# Fitting a minibinder to a helix and strand of PulL

A lone tryptophan marks this site on PulL, a pullulanase secretion protein from Klebsiella pneumoniae. It sits on a β-strand beside a leucine-rich helical surface, and the 92-residue starting binder meets the two with its first helix, a loop and a strand of its own. Every structure and effect described here is a prediction, and none rests on binding measurements.

Target: MINPRLQMQQHLQTLTRQAQHAPLVDRLSALQNILSETPGIRLRALSWDAAGNRLQLDIAAVSSQALEQFTQRAQPRFRVRPGDMITKPDGIEGQLTLEEKDG

Starting binder: SADERAIGLLAAMSREDPPPGLENFTVEFEEDENGRLRVPRFQFNSEDEEDAERRRAIFLDILAKSGGRDLSREELLEMAREFRRRVREERQ

Structure prediction before any mutation:
């Protein structure tokens, strides 16, 4: 049984998702490229917040050099905001927020 | 690596017909000592918790069957189409 009200609600949900997609797709594609170019970086967690247009990353880097390379490769595309960083015997763990570069 | 493949699949899924709940999500990655991705945790916004778990299971199954190697953009898009196909079929 097809319910016209349910069909309209599903259509509106689809349009809402489509309007929110392009920033996410662009962000994920850029992140994937940066990760592939930066050996020694492992992503421990990824959070997406469409309202703030932010990717929040928990990363593990084998060295400070690897972390710097990742940051440098991210800066042309994102504003990189570092969070807390913890130095460990086997590397650095910490948080980075990747924001839209608009000012 | 396993995190790169999961990110690639999420991006590919988002291009044509993204799953509901992608407004806010968190994915946690964990690898065992052999470099294999453990089952990541997903938090999707969904009005149907059972459907969200079904989609998560399909996503992880497709990712596991990828063979653990680097995937081309075309391969990722085919995996995304397979995800959508399986989600549609399993709703029946």
């Amino acid at each position: 049984m097809i319910n016209p009200r349910l069909q309209m609600q599903q259509h509106l949900q689809t349009l809402t998702r489509q309007a929110q997609h392009a920033p996410l797709v662009d962000r994920l594609s850029a992140l994937q490229n940066i990760l592939s170019e930066t050996p020694g970086i492992r992503l421990r967690a990824l959070s997406w917040d469409a309202a703030g247009n932010r990717l929040q990353l928990d990363i593990a880097a084998v060295s400070s050099q690897a972390l710097e390379q990742f940051t440098q490769r991210a800066q042309p595309r994102f504003r990189v905001r570092p969070g807390d960083m913890i130095t460990k015997p086997d590397g650095i763990e910490g948080q980075l927020t990747l924001e839209e570069k608009d000012g | 690596s396993a995190d790169e493949r999961a990110i690639g699949l999420l991006a590919a899924m988002s291009r044509e017909d993204p799953p509901p709940g992608l407004e806010n999500f968190t994915v946690e990655f964990e690898e065992d000592e052999n470099g294999r991705l453990r089952v990541p945790r997903f938090q999707f916004n969904s009005e149907d918790e059972e459907d969200a778990e079904r989609r998560r299971a399909i996503f992880l199954d497709i990712l596991a069957k990828s063979g653990g190697r680097d995937l081309s953009r075309e391969e990722l898009l085919e995996m995304a189409r397979e995800f959508r196909r399986r989600v549609r079929e399993e709703r029946q």

Each mutant is built on the reference, the best design so far, and compared with it. All substitutions are in the binder.

## 1. Position 27

Leucine in place of Val27 scores level with the reference. Either residue makes a backbone hydrogen bond to the target's Leu46, and the longer side chain adds no contact. Valine stays.

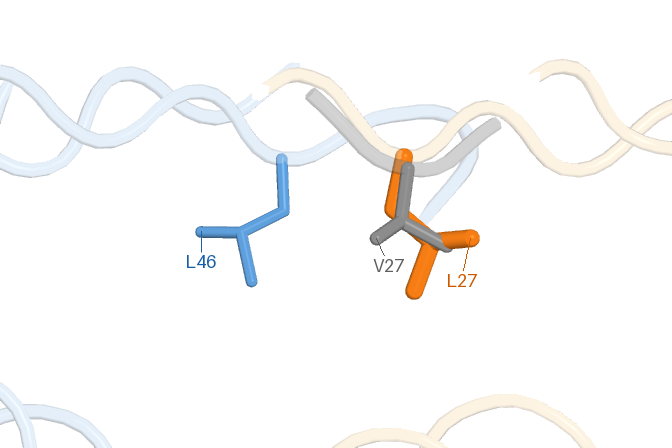
Leucine in place of Val27 beside the target's Leu46, with the old side chain gray, the new one orange and target residues blue. Throughout, dashed lines are the polar contacts of just the one model drawn; the discussion ignores those that don't recur across predictions.

## 2. Position 25

Tyrosine in place of Phe25 scores below the reference. The phenylalanine, on the binder's strand, rests against the target's Leu24 and Trp48 and pairs with the Trp48 backbone. The mutant cannot be placed reliably, perhaps because this greasy spot offers a hydroxyl no partner.

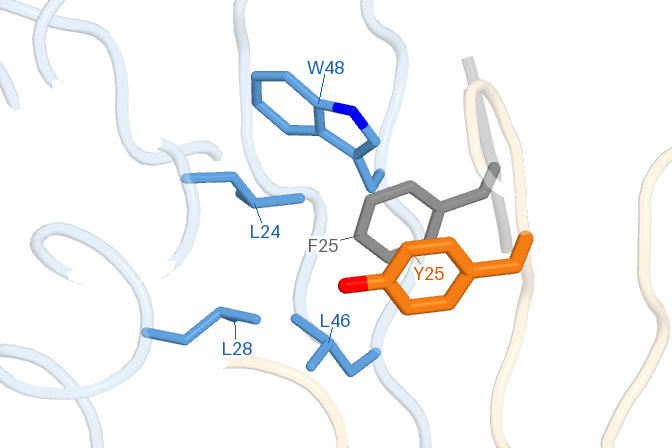
Tyrosine in place of Phe25, with the target's Leu24, Leu28, Leu46 and Trp48.

## 3. Positions 22 and 29

With arginine in place of Leu22 and methionine in place of Phe29, the mutant scores below the reference. Leu22 touches the target's Leu24, while Phe29 covers target residues 43 to 45. The new pose is uncertain; a charge at the first spot or a lost ring at the second could be responsible.

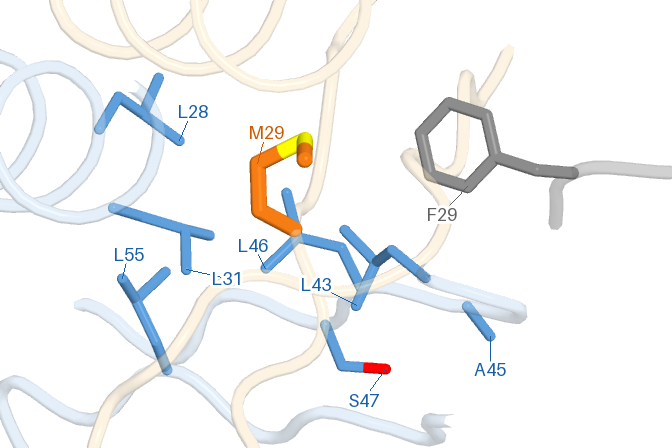
Methionine in place of Phe29, overlaid on the earlier pose near the target's Leu43, Ala45 and Leu46.

## 4. Positions 19 and 25

Leucine in place of Pro19, together with tyrosine in place of Phe25, also scores below the reference. No dependable pose emerges. Pro19 has no steady target contact, and since the tyrosine is harmful alone, we learn little about the leucine.

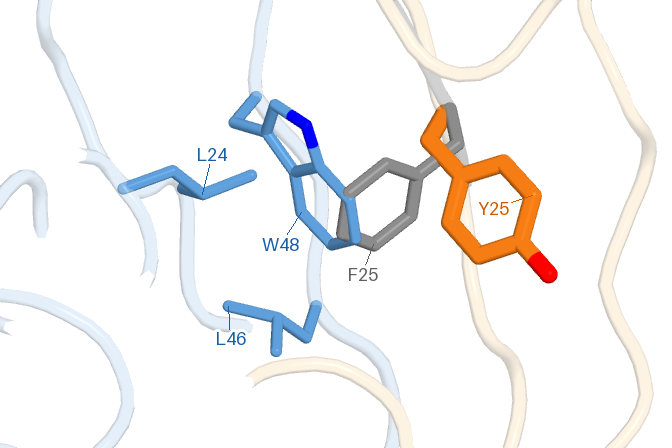
Tyrosine in place of Phe25, with the target's Leu24, Leu46 and Trp48.

## 5. Positions 3 and 18

Phenylalanine in place of both Asp3 and Pro18 scores about even with the reference. Phe3 reaches the target's Leu35 but gives up the aspartate's hydrogen bond to the Leu43 backbone. Phe18 loses the proline's contact with the target's His21, and the binder's Glu4 loses contacts too. Gains and losses may cancel, and neither substitution is kept.

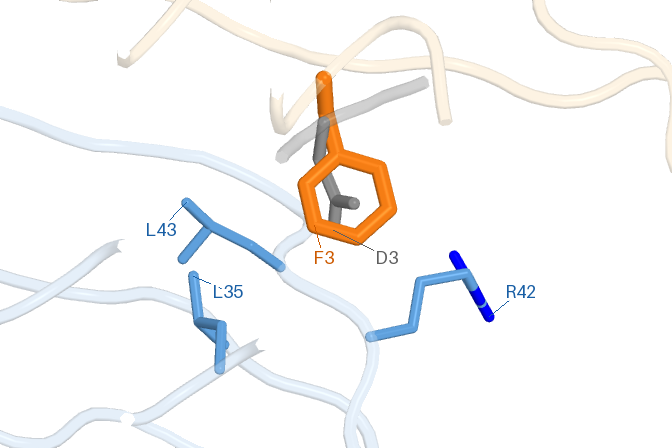
Phenylalanine in place of Asp3, with the target's Leu35, Arg42 and Leu43.

## 6. Position 23

Glutamine in place of Glu23 scores below the reference. The glutamate pairs backbone to backbone with the target's Ala50, which glutamine could also do, yet the pose becomes uncertain. That contact does not explain the result, though the negative charge may matter near the target's Arg17.

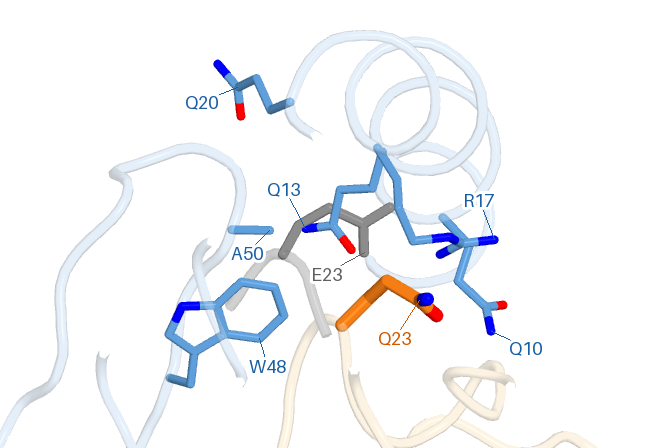
Glutamine in place of Glu23, with target residues including Arg17, Gln20, Trp48 and Ala50.

## 7. Positions 11 and 15

Glutamine in place of Ala11 and isoleucine in place of Arg15 leave the score essentially unchanged. These helix positions still touch the target's Leu28 and Val25, respectively. Gln11 also reaches the target's Ser29, while the binder's Glu4 lets go of Leu35 and Ser36. The reference stands.

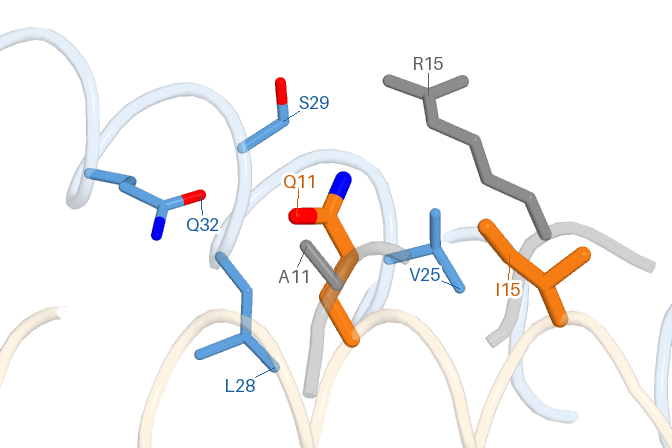
Glutamine in place of Ala11 and isoleucine in place of Arg15, with the target's Val25, Leu28, Ser29 and Gln32.

## 8. Position 14

Phenylalanine in place of Ser14 scores far above the reference. The serine only grazes the target's His21, Leu24 and Val25, whereas the ring settles against Leu24 and Leu28, probably burying hydrophobic surface that a small polar residue leaves uncovered. The binder's Glu23 gains a hydrogen bond to the target's Gln20 and its Val27 now packs against Leu46, although Glu4 loses hydrogen bonds. This mutant becomes the reference.

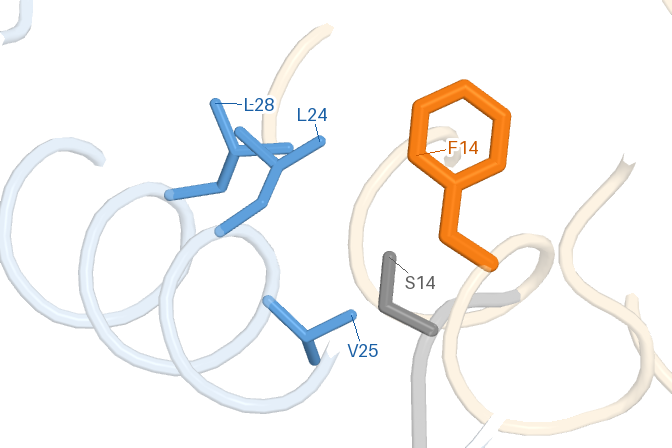
Phenylalanine in place of Ser14, with the old binder overlaid on the new pose beside the target's Leu24, Val25 and Leu28.

## 9. Positions 14 and 91

Arginine in place of Phe14, with lysine in place of Arg91, scores far below the reference. The model no longer places the binder with confidence. Arg91 has no steady target contact here, so the likelier culprit is the charge facing the target's Leu24 and Leu28, though it is not tested alone.

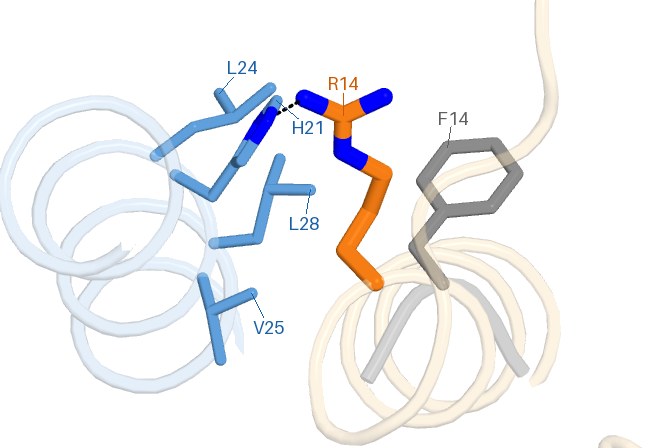
Arginine in place of Phe14, with the target's His21, Leu24, Val25 and Leu28.

## 10. Positions 5 and 7

A mutant with serine in place of Arg5 and valine in place of Ile7 scores above the reference. Position 5 makes no lasting contact either way. Val7 keeps the target's Leu28 and Gln32 and trades Leu43 for Leu31. Further along, the binder's Phe25 gains Leu28, its Asn24 gains Asp49, and its Leu22 shifts from Leu24 to packing against Trp48. The interface may be seating itself differently, but neither substitution can claim sole credit. Both are carried forward.

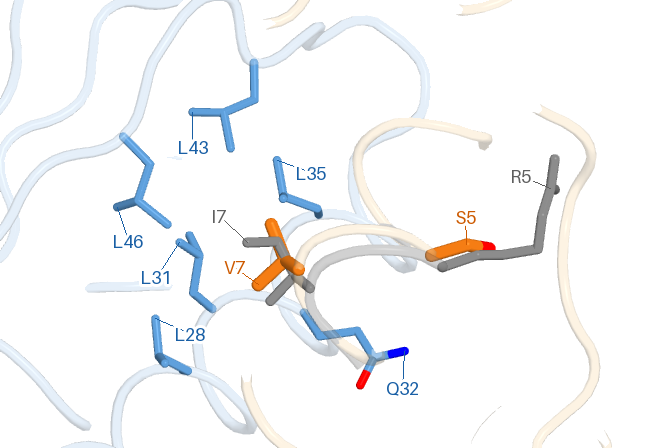
Valine in place of Ile7 and serine in place of Arg5, with target residues including Leu28, Leu31, Gln32 and Leu43.

## 11. Positions 11 and 29

Histidine in place of Ala11 and aspartate in place of Phe29 score far below the reference. Ala11 lies against the target's Leu28 and Phe29 against Leu43 and Arg44; the mutant has no trustworthy pose. Glutamine was tolerated at 11 in an earlier pair, so suspicion leans toward the aspartate, a poor strand former with little nonpolar surface, without clearing the histidine.

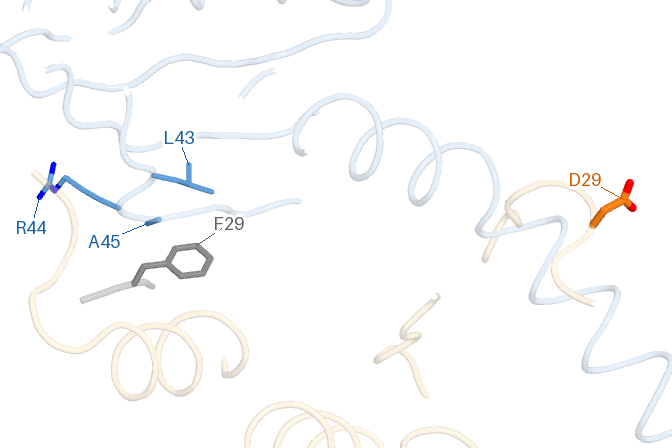
Aspartate in place of Phe29, overlaid on the earlier pose beside the target's Leu43, Arg44 and Ala45.

## 12. Positions 15 and 18

Glutamate in place of Arg15, combined with glutamine in place of Pro18, scores far below the reference. Glu15 still touches the target's Val25 but lacks the backbone hydrogen bond to the target's Gln18. The proline nestles against target residues Arg17, Gln18 and His21, while its replacement merely brushes Arg17. The binder's Pro20 and Leu22 lose contacts too, suggesting a loosened loop.

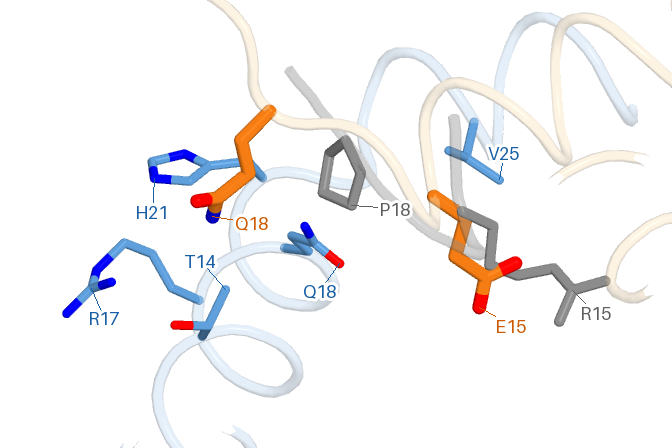
Glutamate in place of Arg15 and glutamine in place of Pro18, with target residues including Arg17, Gln18, His21 and Val25.

## 13. Position 21

Phenylalanine in place of Gly21 scores below the reference. Neither holds a target contact, so the interface offers no explanation. The loop may need a backbone conformation that comes easily only to glycine.

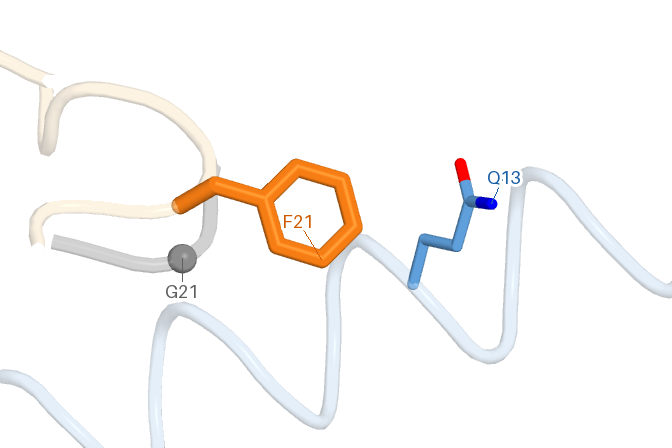
Phenylalanine in place of Gly21, with the target's Gln13.

## 14. Position 15

Alanine in place of Arg15 scores on a par with the reference, which is retained. Alanine still touches the target's Val25, and the hydrogen bond to the target's Gln18 seems dispensable. Losing the arginine is therefore unlikely to explain mutant 12, leaving the added acid or the missing proline.

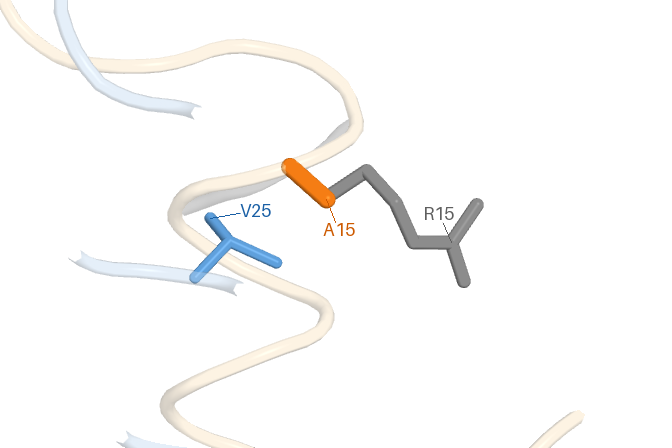
Alanine in place of Arg15, beside the target's Val25.

## 15. Position 18

Leucine in place of Pro18 scores below the reference. It keeps the target's His21 but loses Arg17 and Gln18, and the binder's Pro20 also leaves Arg17. Proline's ring plausibly holds the loop against the target helix. Its replacement passed without penalty in mutant 5, but alongside another substitution and when it touched only His21.

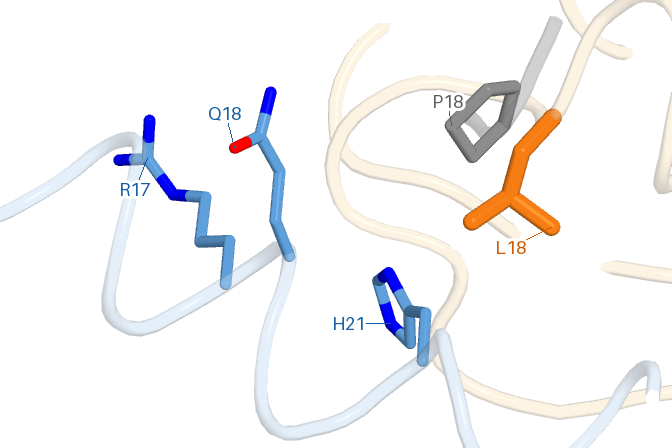
Leucine in place of Pro18, with the target's Arg17, Gln18 and His21.

## 16. Positions 16 and 26

With leucine in place of Glu16 and histidine in place of Thr26, the mutant scores above the reference. Position 16 goes from skimming the target's Gln18 to no steady contact. His26 hydrogen-bonds to the target's Ser47, which the threonine only packs against in the reference. That bond could help, as could leucine's preference for helices; the pair does not separate them. This is the new reference.

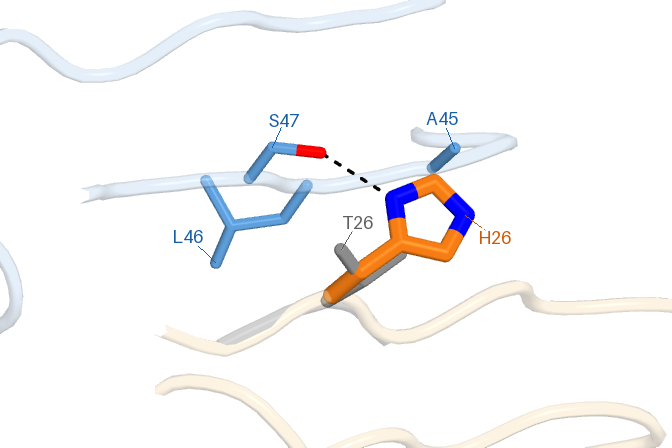
Histidine in place of Thr26, with the target's Ala45, Leu46 and Ser47.

## 17. Position 24

Proline in place of Asn24 scores far below the reference. The asparagine lies against the target's Asp49, whereas proline makes only glancing contact with Trp48 and Ala50, and the binder's Glu4 and Pro18 lose contacts as well. With no backbone NH and a constrained ring, proline probably distorts the pairing strand.

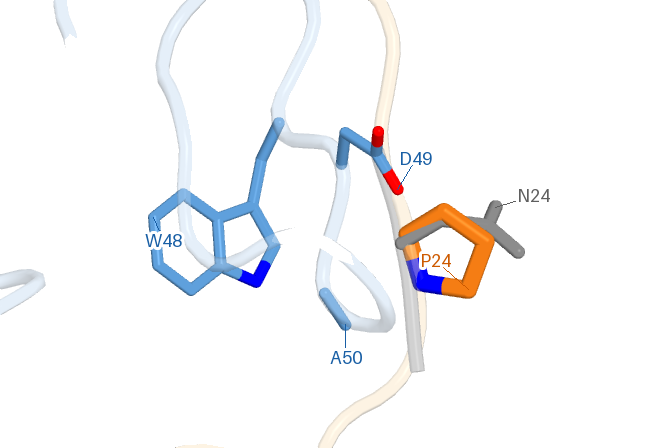
Proline in place of Asn24, with the target's Trp48, Asp49 and Ala50.

## 18. Position 73

Aspartate in place of Arg73 scores below the reference. This position in the third helix has no steady target contact with either residue. Contacts reshuffle elsewhere, with the binder's Leu22 leaving Trp48 and its Asn24 leaving Asp49, but the cause is unclear and presumably indirect.

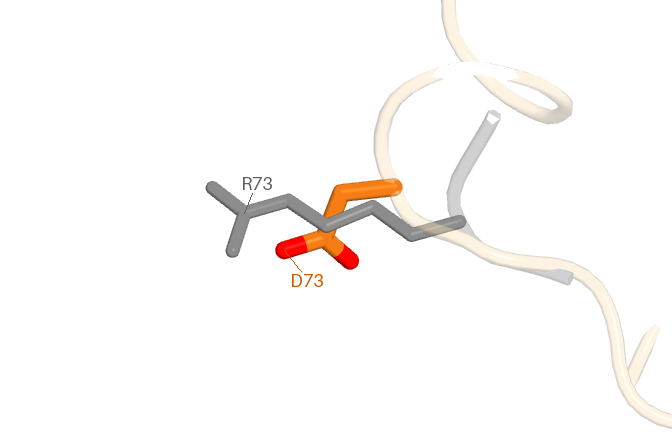
Aspartate in place of Arg73, with the old binder overlaid on the new pose and no target residue close enough to draw.

## What PulL asks of a binder

The best design is mutant 16, carrying Ser5, Val7, Phe14, Leu16 and His26. It scores far above the start, and its interface is predicted with confidence.

Final binder: SADESAVGLLAAMFRLDPPPGLENFHVEFEEDENGRLRVPRFQFNSEDEEDAERRRAIFLDILAKSGGRDLSREELLEMAREFRRRVREERQ

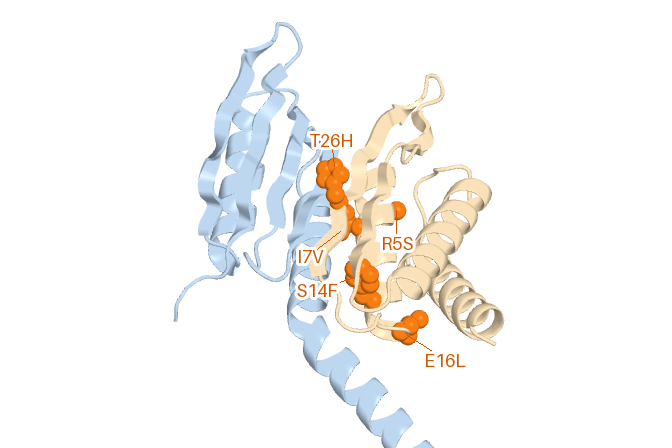
The final complex, with the target pale blue, the binder pale orange and side chains that differ from the start as orange spheres.

The predictions favor hydrophobic cover for the target's Leu24, Leu28 and Trp48. The binder's Phe14 gives the clearest gain, and Phe25, Leu22, Val7 and Ala11 complete the patch. They also favor a regular strand, with binder positions 23, 25, 27 and 29 pairing with the backbones of the target's Ala50, Trp48, Leu46 and Arg44. Glutamate is preferred to glutamine at 23, and a hydrogen-bonding side chain at 26 and phenylalanine at 29 fit well, though neither is tested alone. The loop does best with Pro18 and Gly21, while position 15 accepts alanine and position 27 leucine.

The predictions argue against tyrosine at 25, proline at 24 and aspartate at 73 and, less firmly because they come from paired substitutions, against charges at 14, 22 and 29.